Engineer: The target is a NodB homology domain-containing protein from Bacteria candidate phyla: MQFLTSWDDGYVLDLKVADLLDRYNTKGTFYICPHAQHSAEMMTEKQIQDLSHRHTIGAHSLSHPHLTLISKERATEEIRGSKQWVEEVTGKPCTMFCYPYGAVNPQIRDLVKESGFTGARTTKDLEFSAPDPFLQPITLQIFPFPYRRRLQLSWKVLDPLGPLRARYLRLQRLKTPHSAMGSWMALAKYLYGYSKETNQPFFHLYGHSREIEMYGMWGELEEFLSYVHKNS

The starting binder is a nanobody, numbered sequentially rather than by an antibody scheme: QVQLVESGGGLVQPGGSLRLSCVDSRSLLADAWSNWYRQAPGKERELVAALSEDDDPAYADSVKGRFTISRDNAKNTVYLQMRDLKPEDTAVYYCNLYDYSNLDNQPWGQGTQVTVSS

Structure prediction before any mutation:
Amino acid sequence: MQFLTSWDDGYVLDLKVADLLDRYNTKGTFYICPHAQHSAEMMTEKQIQDLSHRHTIGAHSLSHPHLTLISKERATEEIRGSKQWVEEVTGKPCTMFCYPYGAVNPQIRDLVKESGFTGARTTKDLEFSAPDPFLQPITLQIFPFPYRRRLQLSWKVLDPLGPLRARYLRLQRLKTPHSAMGSWMALAKYLYGYSKETNQPFFHLYGHSREIEMYGMWGELEEFLSYVHKNS
Amino acid sequence: QVQLVESGGGLVQPGGSLRLSCVDSRSLLADAWSNWYRQAPGKERELVAALSEDDDPAYADSVKGRFTISRDNAKNTVYLQMRDLKPEDTAVYYCNLYDYSNLDNQPWGQGTQVTVSS
Repeated sequence: MQFLTSWDDGYVLDLKVADLLDRYNTKGTFYICPHAQHSAEMMTEKQIQDLSHRHTIGAHSLSHPHLTLISKERATEEIRGSKQWVEEVTGKPCTMFCYPYGAVNPQIRDLVKESGFTGARTTKDLEFSAPDPFLQPITLQIFPFPYRRRLQLSWKVLDPLGPLRARYLRLQRLKTPHSAMGSWMALAKYLYGYSKETNQPFFHLYGHSREIEMYGMWGELEEFLSYVHKNS
Repeated sequence: QVQLVESGGGLVQPGGSLRLSCVDSRSLLADAWSNWYRQAPGKERELVAALSEDDDPAYADSVKGRFTISRDNAKNTVYLQMRDLKPEDTAVYYCNLYDYSNLDNQPWGQGTQVTVSS
């Protein structure tokens, strides 16, 4: 059973994730979107190059569009341009792609494959294997669970248990005890134990460093990495 | 095979409204992205609305502000509420569910015709 981690968007806080991963002898894949329309501080090209000596750098499109809602020509530019951009910055082959928003369909999956990637990651969670290397799921995102935190003004403010509600049926299929649904840490430890006891190919932790900062979850990340390190 | 049944299409005047429904007999809605596509005669099928597993919607620019995607997992149904319809919205509308464990096994339904003319 492999322990995998991946981190999206290329924020400067990804360096804090990388330092934590290094402390617990864990590798990560960092998916970079160089021209995303964010006000948040992004890693410089030098920082990304330096990070590439410790961890894997993947591509996350150029501008973070919903690839399934744009023309094939624009999607090609976003996908292939991001591969080229990463290779120019790191001086290394870029073999992994991550779909912005997790948005994919057969045409986009095939376009990523035709663009010379060897695999691609989605956002499908509660999964432990990847039969299609271009539809690699994750096991668990680090994010507020079972309750939303720091809600924005939106319809989601009226659905504070949305994270649990969206996952409850799948968690039941995994025979998840209700006690493990009470916190992110309890769920993370249960799913890690499940992956080991059932000999799953991987446990894949994923997240966004800005969200970890925003929700105050650095402690959970470190505790879980320590837990995995002690139990591996 | 996935059994997806679209309904709710018809003939409407410009500015009118329709609500399309898509029923999934396999009960895969909670595990999948829900999508509405359309195909006008002589054109390629295009995505017009998508809804993630976390109920995050996305829309094509041509329909933003006029179309709303939603779902009811208890009824295994995905909806497309269409308002302020225009002649260029005339197409066959298809729903599709993407279970990312195997995209190649996600067949199309038969679709429902929407015709916008005065």

Where does it sit?

Analyst: On target loops around His66, Tyr101 to Asn105 and Thr122 to Asp125, and on helices bearing Arg109, Lys156, Arg167, Arg170 and Arg173. All structures and binding effects here are computed predictions, not laboratory measurements.

Engineer: What about D31E in CDR1 with D54E in CDR2? Asp31 makes a backbone hydrogen bond to target Lys124 and a salt bridge to Arg173; Asp54 pairs with target Arg167.

Analyst: Predicted binding is improved, making this the running best. Those contacts persist, and Glu31 also rests against target Arg170. Longer acids may reach the arginines more comfortably, though neither change can be credited alone.

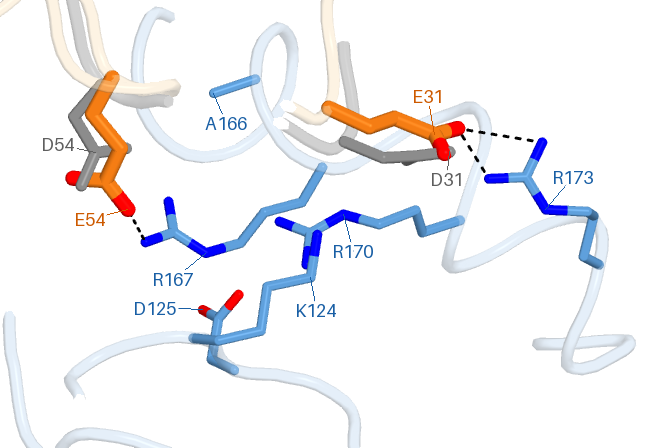
D31E and D54E near target Lys124, Arg167, Arg170 and Arg173, with old side chains gray, new ones orange and target residues blue. These views use one predicted model apiece and draw its polar contacts as dashes; the text goes by what most predictions agree on, which may be fewer bonds.

Engineer: And A58T with Y59W, in CDR2? Ala58 lies against target His66, while Tyr59 grazes target Leu69.

Analyst: The predicted effect is strongly negative, and the binder cannot be placed reliably. Either larger side chain may crowd the interface.

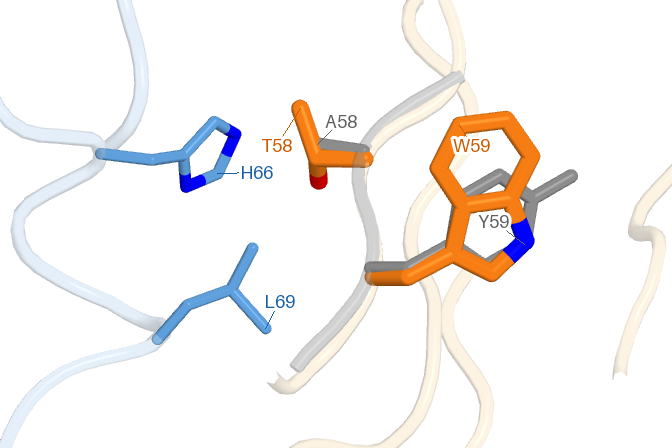
A58T and Y59W overlaid on the earlier pose, beside target His66 and Leu69.

Engineer: In CDR3, what of D99N with N102D? Asp99 brushes target Lys124, and binder Asn102 has no lasting contact.

Analyst: The pair is predicted to be helpful and joins the running best. Neither new residue holds onto the target, although binder Trp33 regains packing against target Gly102. Any benefit is probably indirect, perhaps through loop shape.

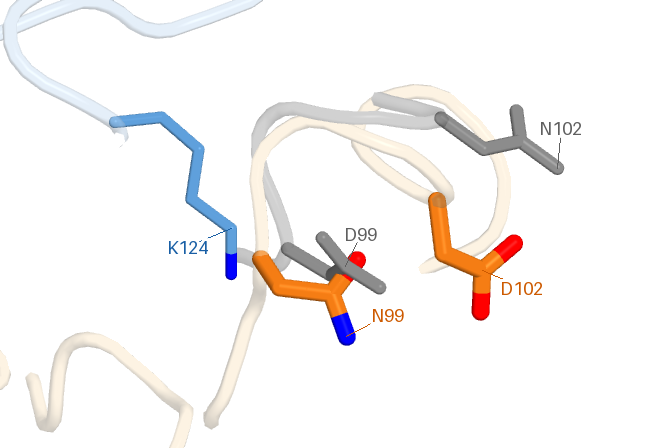
D99N and N102D with target Lys124.

Engineer: How does P57V with A58I fare in CDR2? Pro57 has no stable target contact; Ala58 meets target His66.

Analyst: Predicted binding is sharply reduced, with no dependable placement. A branched residue may again be too large at position 58, but losing proline's rigidity could also matter.

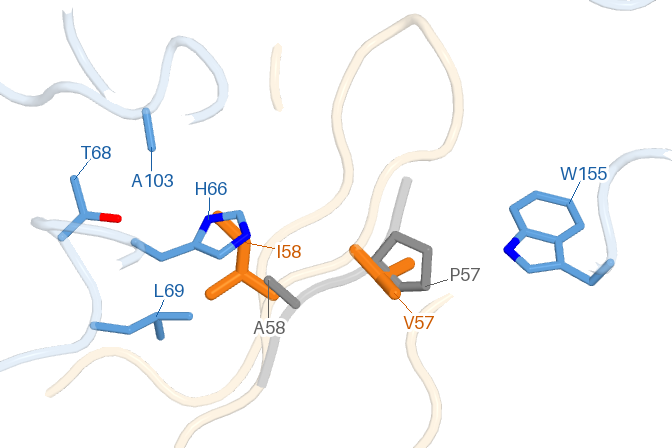
P57V and A58I overlaid on the earlier pose, near target His66, Leu69 and Trp155.

Engineer: What about E31I with Y98I? In the running best, Glu31 pairs with target Arg173, and CDR3's Tyr98 hydrogen-bonds to the backbone of target Val104.

Analyst: Predicted binding is essentially unchanged, so the running best stays. Ile31 loses steady contact, while Ile98 meets target Asn105. Binder Leu29 gains packing against target Leu169, and binder Trp33 and Tyr37 gain hydrogen bonds to the target's Gly102 backbone and Asn105, respectively. These gains may offset the losses.

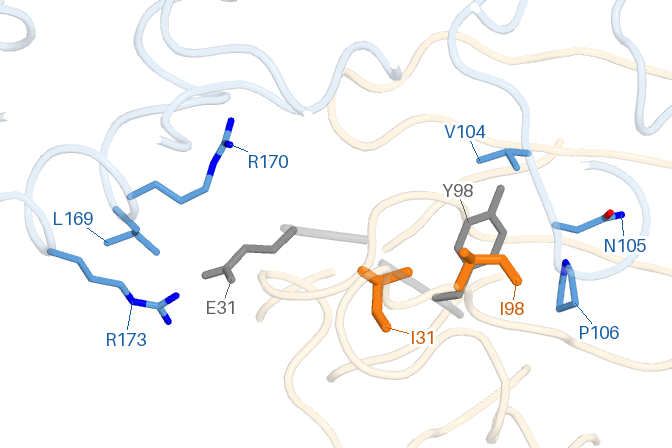
E31I and Y98I with target Val104, Asn105, Leu169 and Arg173.

Engineer: And E53P with Y100F? CDR2's Glu53 skims target Lys124 and Ala166. CDR3's Tyr100 hydrogen-bonds to the target's Gly102 backbone and nestles against its Val104, Thr122 and Lys124.

Analyst: This variant is predicted to be very harmful, and its position on the target is uncertain. Phenylalanine lacks the hydroxyl that probably makes that bond, while proline may distort CDR2.

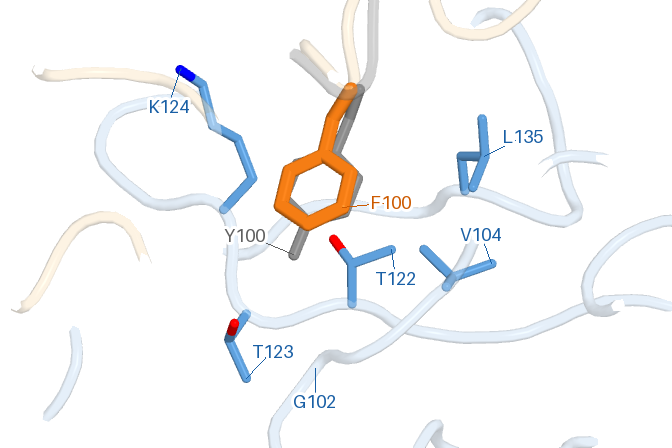
Y100F among target Gly102, Val104, Thr122 and Lys124.

Engineer: What happens with W33S and E53I? CDR1's Trp33 covers target Gly102 and Ala103; Glu53 has only those glancing contacts.

Analyst: Predicted binding is greatly reduced. Ser33 makes no steady contact, Ile53 only grazes target Ala166 and Arg170, and binder Tyr100 loses its packing against target Thr122. Glycine and alanine leave the target backbone accessible, which likely suits a broad ring better than small serine.

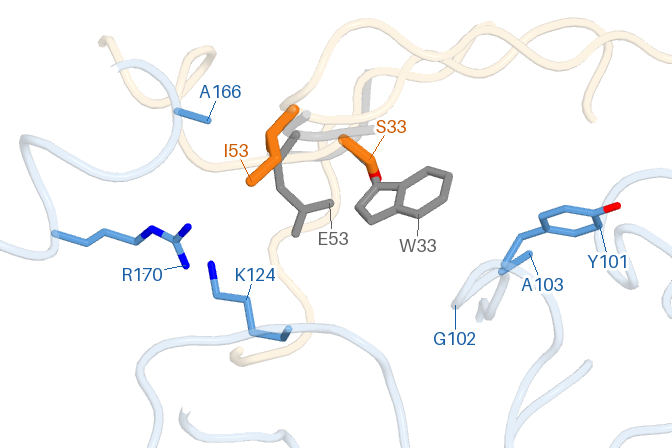
W33S and E53I with target Gly102, Ala103, Ala166 and Arg170.

Engineer: How about Y59F with L103R? Tyr59 brushes target Leu69, and CDR3's Leu103 sits against target Asn105, Pro106, Arg109 and Leu135.

Analyst: The predicted effect is severely negative, leaving no trustworthy arrangement. Arginine would bring positive charge beside target Arg109 and disturb nonpolar packing, though Y59F may contribute.

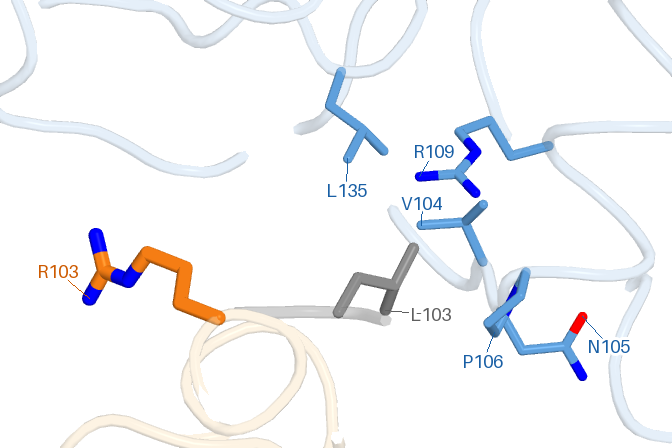
L103R overlaid on the earlier pose, near target Asn105, Pro106, Arg109 and Leu135.

Engineer: And E54Q with Y100D? Glu54 pairs with target Arg167 but lies near the like-charged target Asp125. Tyr100 has its hydrogen bond and packing around target Gly102.

Analyst: Together they are predicted to be highly harmful. No convincing complex emerges. Glutamine gives up the salt bridge and aspartate cannot fill the ring's space; either loss could be responsible.

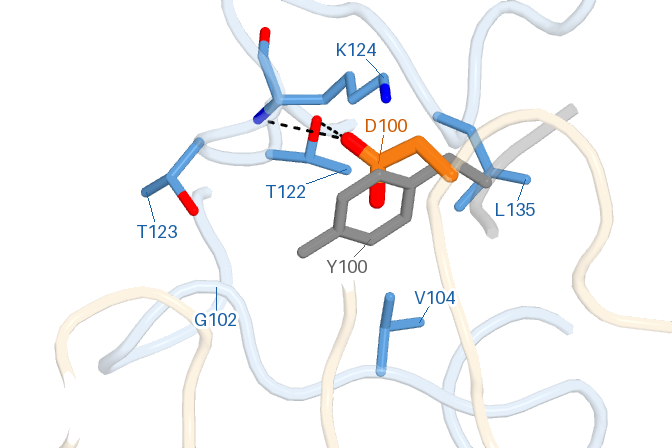
Y100D with target Gly102, Val104, Thr122 and Lys124.

Engineer: What of W33N with A58T? Trp33 lies over target Gly102 and Ala103, and Ala58 against target His66.

Analyst: Predicted binding is much reduced, without a reliable pose. Lost ring packing and crowding are both plausible, and this variant cannot separate them.

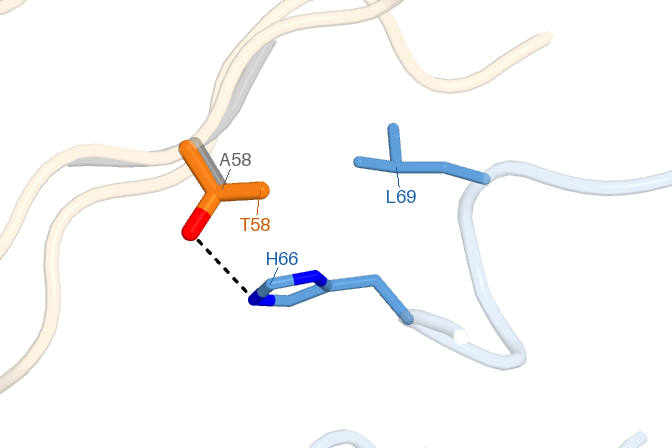
A58T beside target His66 and Leu69.

Engineer: What does L103V do alone, given leucine's contacts with target Asn105, Pro106, Arg109 and Leu135?

Analyst: Its predicted effect is strongly negative. Valine keeps those contacts except Arg109, and binder Trp33 loses its packing against target Gly102. The shorter side chain may shift how the binder sits, so being hydrophobic seems insufficient here.

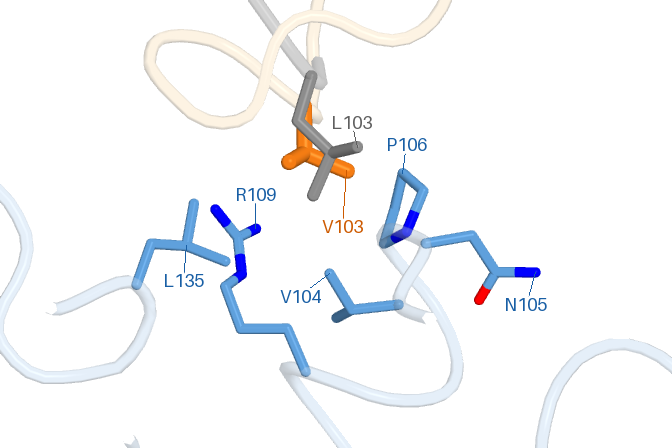
L103V among target Asn105, Pro106, Arg109 and Leu135.

Engineer: And W33Q with Y98W? Trp33 covers target Gly102 and Ala103, while Tyr98 bonds to the target's Val104 backbone.

Analyst: That pair is predicted to be very harmful. Trp98 leans on target Val104, but Gln33 finds no lasting partner. Losing the ring at 33 is the likelier cause, although extra bulk at 98 could contribute.

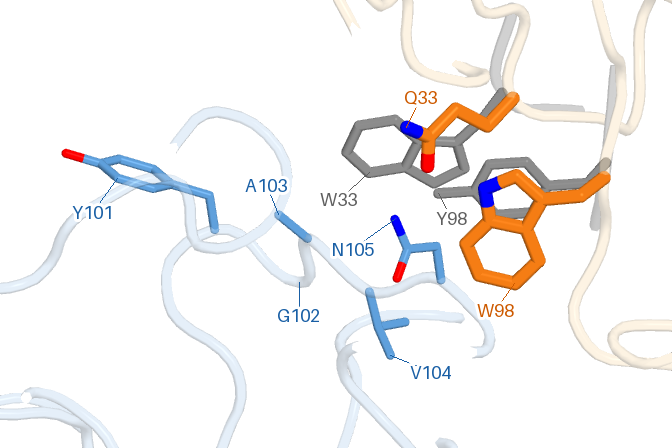
W33Q and Y98W with target Gly102, Ala103 and Val104.

Engineer: What about D56N? In CDR2, Asp56 forms a salt bridge with target Lys156.

Analyst: Predicted binding is reduced. Asn56 still hydrogen-bonds to that lysine and is similar in size, which suggests the negative charge itself matters.

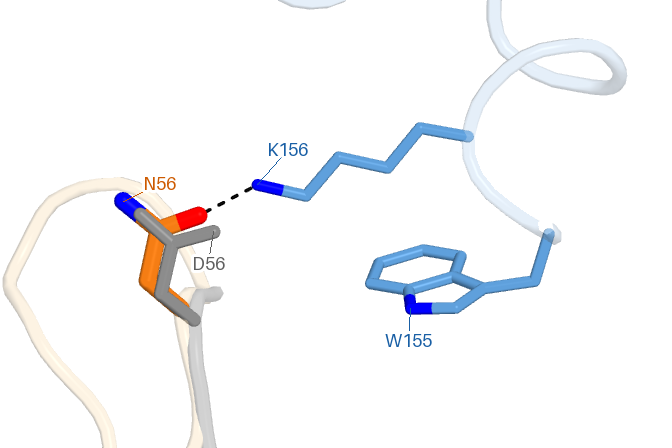
D56N beside target Trp155 and Lys156.

Engineer: And L103N, replacing the leucine against target Asn105, Pro106, Arg109 and Leu135?

Analyst: The predicted effect is heavily negative, and the binder has no well-defined position. A polar amide probably suits the nonpolar surfaces of target Pro106 and Leu135 poorly.

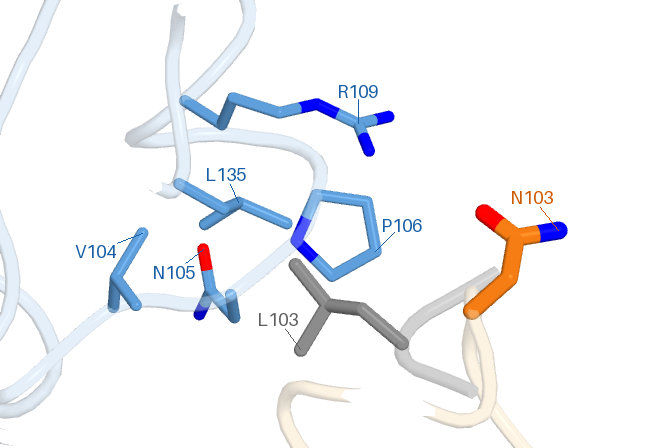
L103N overlaid on the earlier pose, with target Pro106, Arg109 and Leu135.

Engineer: How does W33L with Y59F fare? Trp33 rests on target Gly102 and Ala103; Tyr59 skims target Leu69.

Analyst: Predicted binding is steeply reduced, with no credible placement. Leucine may be unable to replace a flat ring, though Y59F is never seen alone and could share the blame.

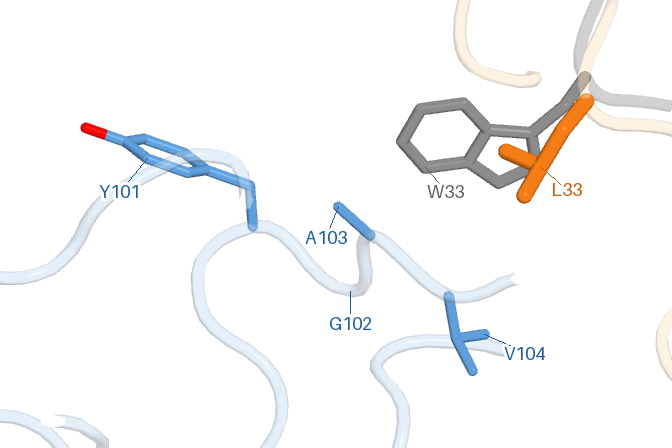
W33L near target Tyr101, Gly102, Ala103 and Val104.

Engineer: What about N99T? In CDR3, Asn99 has no steady partner on the target.

Analyst: The predicted effect is positive, and this becomes the running best. Thr99 has no steady partner either, and binder Asp55 loses its salt bridge with target Arg165. The contacts do not explain the gain.

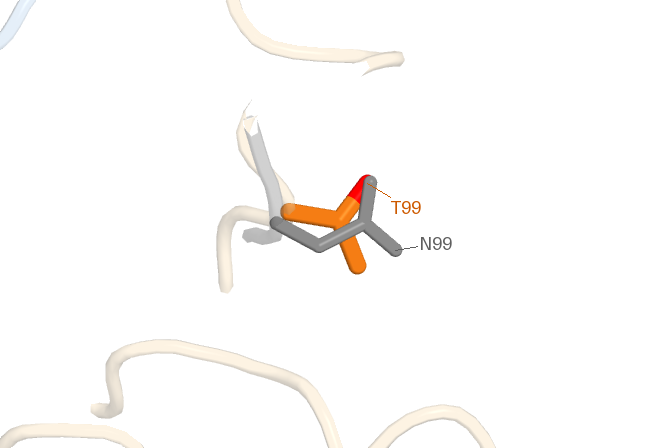
N99T, with no target residue close enough to draw.

Engineer: Which design is best overall?

Analyst: The one carrying D31E, D54E, D99T and N102D: QVQLVESGGGLVQPGGSLRLSCVDSRSLLAEAWSNWYRQAPGKERELVAALSEEDDPAYADSVKGRFTISRDNAKNTVYLQMRDLKPEDTAVYYCNLYTYSDLDNQPWGQGTQVTVSS

Its predicted binding is greatly improved over the start, and its interface is modelled with confidence.

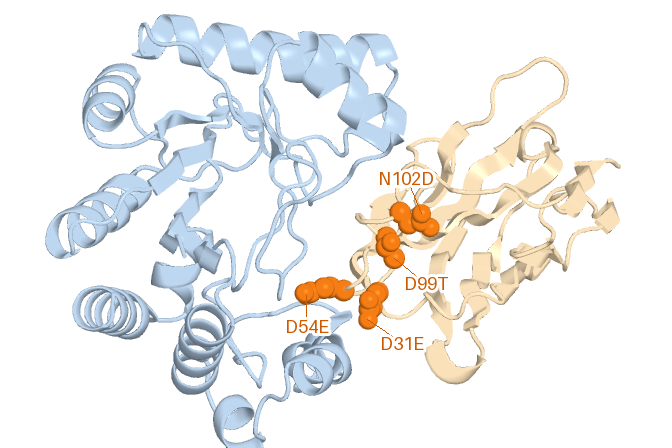
The final complex, with the target pale blue, the binder pale orange and side chains that differ from the start as orange spheres.

Engineer: So what does this target want from a binder?

Analyst: The predictions favor close packing flanked by acids. Binder Leu103 fits against target Asn105, Pro106 and Leu135, with direct support from single changes. Binder Trp33 covers target Gly102 and Ala103, and binder Tyr100 combines ring packing with a bond to the target's Gly102 backbone, though support for both comes from paired changes.

Among the acids, binder Glu31, Glu54, Asp56 and Asp104 pair with target Arg173, Arg167, Lys156 and Arg109, respectively. Only Asp56's charge is tested alone, and losing Glu31 can apparently be offset. Binder Asp104 is never varied, nor is framework Leu47, which meets target Thr68 and Leu69. Away from direct contact, the predictions favor threonine over asparagine at binder position 99.

They argue against a shorter or polar residue at binder position 103 and against neutralizing Asp56. With less certainty about the individual cause, they also disfavor replacing Trp33 or Tyr100, or enlarging Ala58 beside target His66.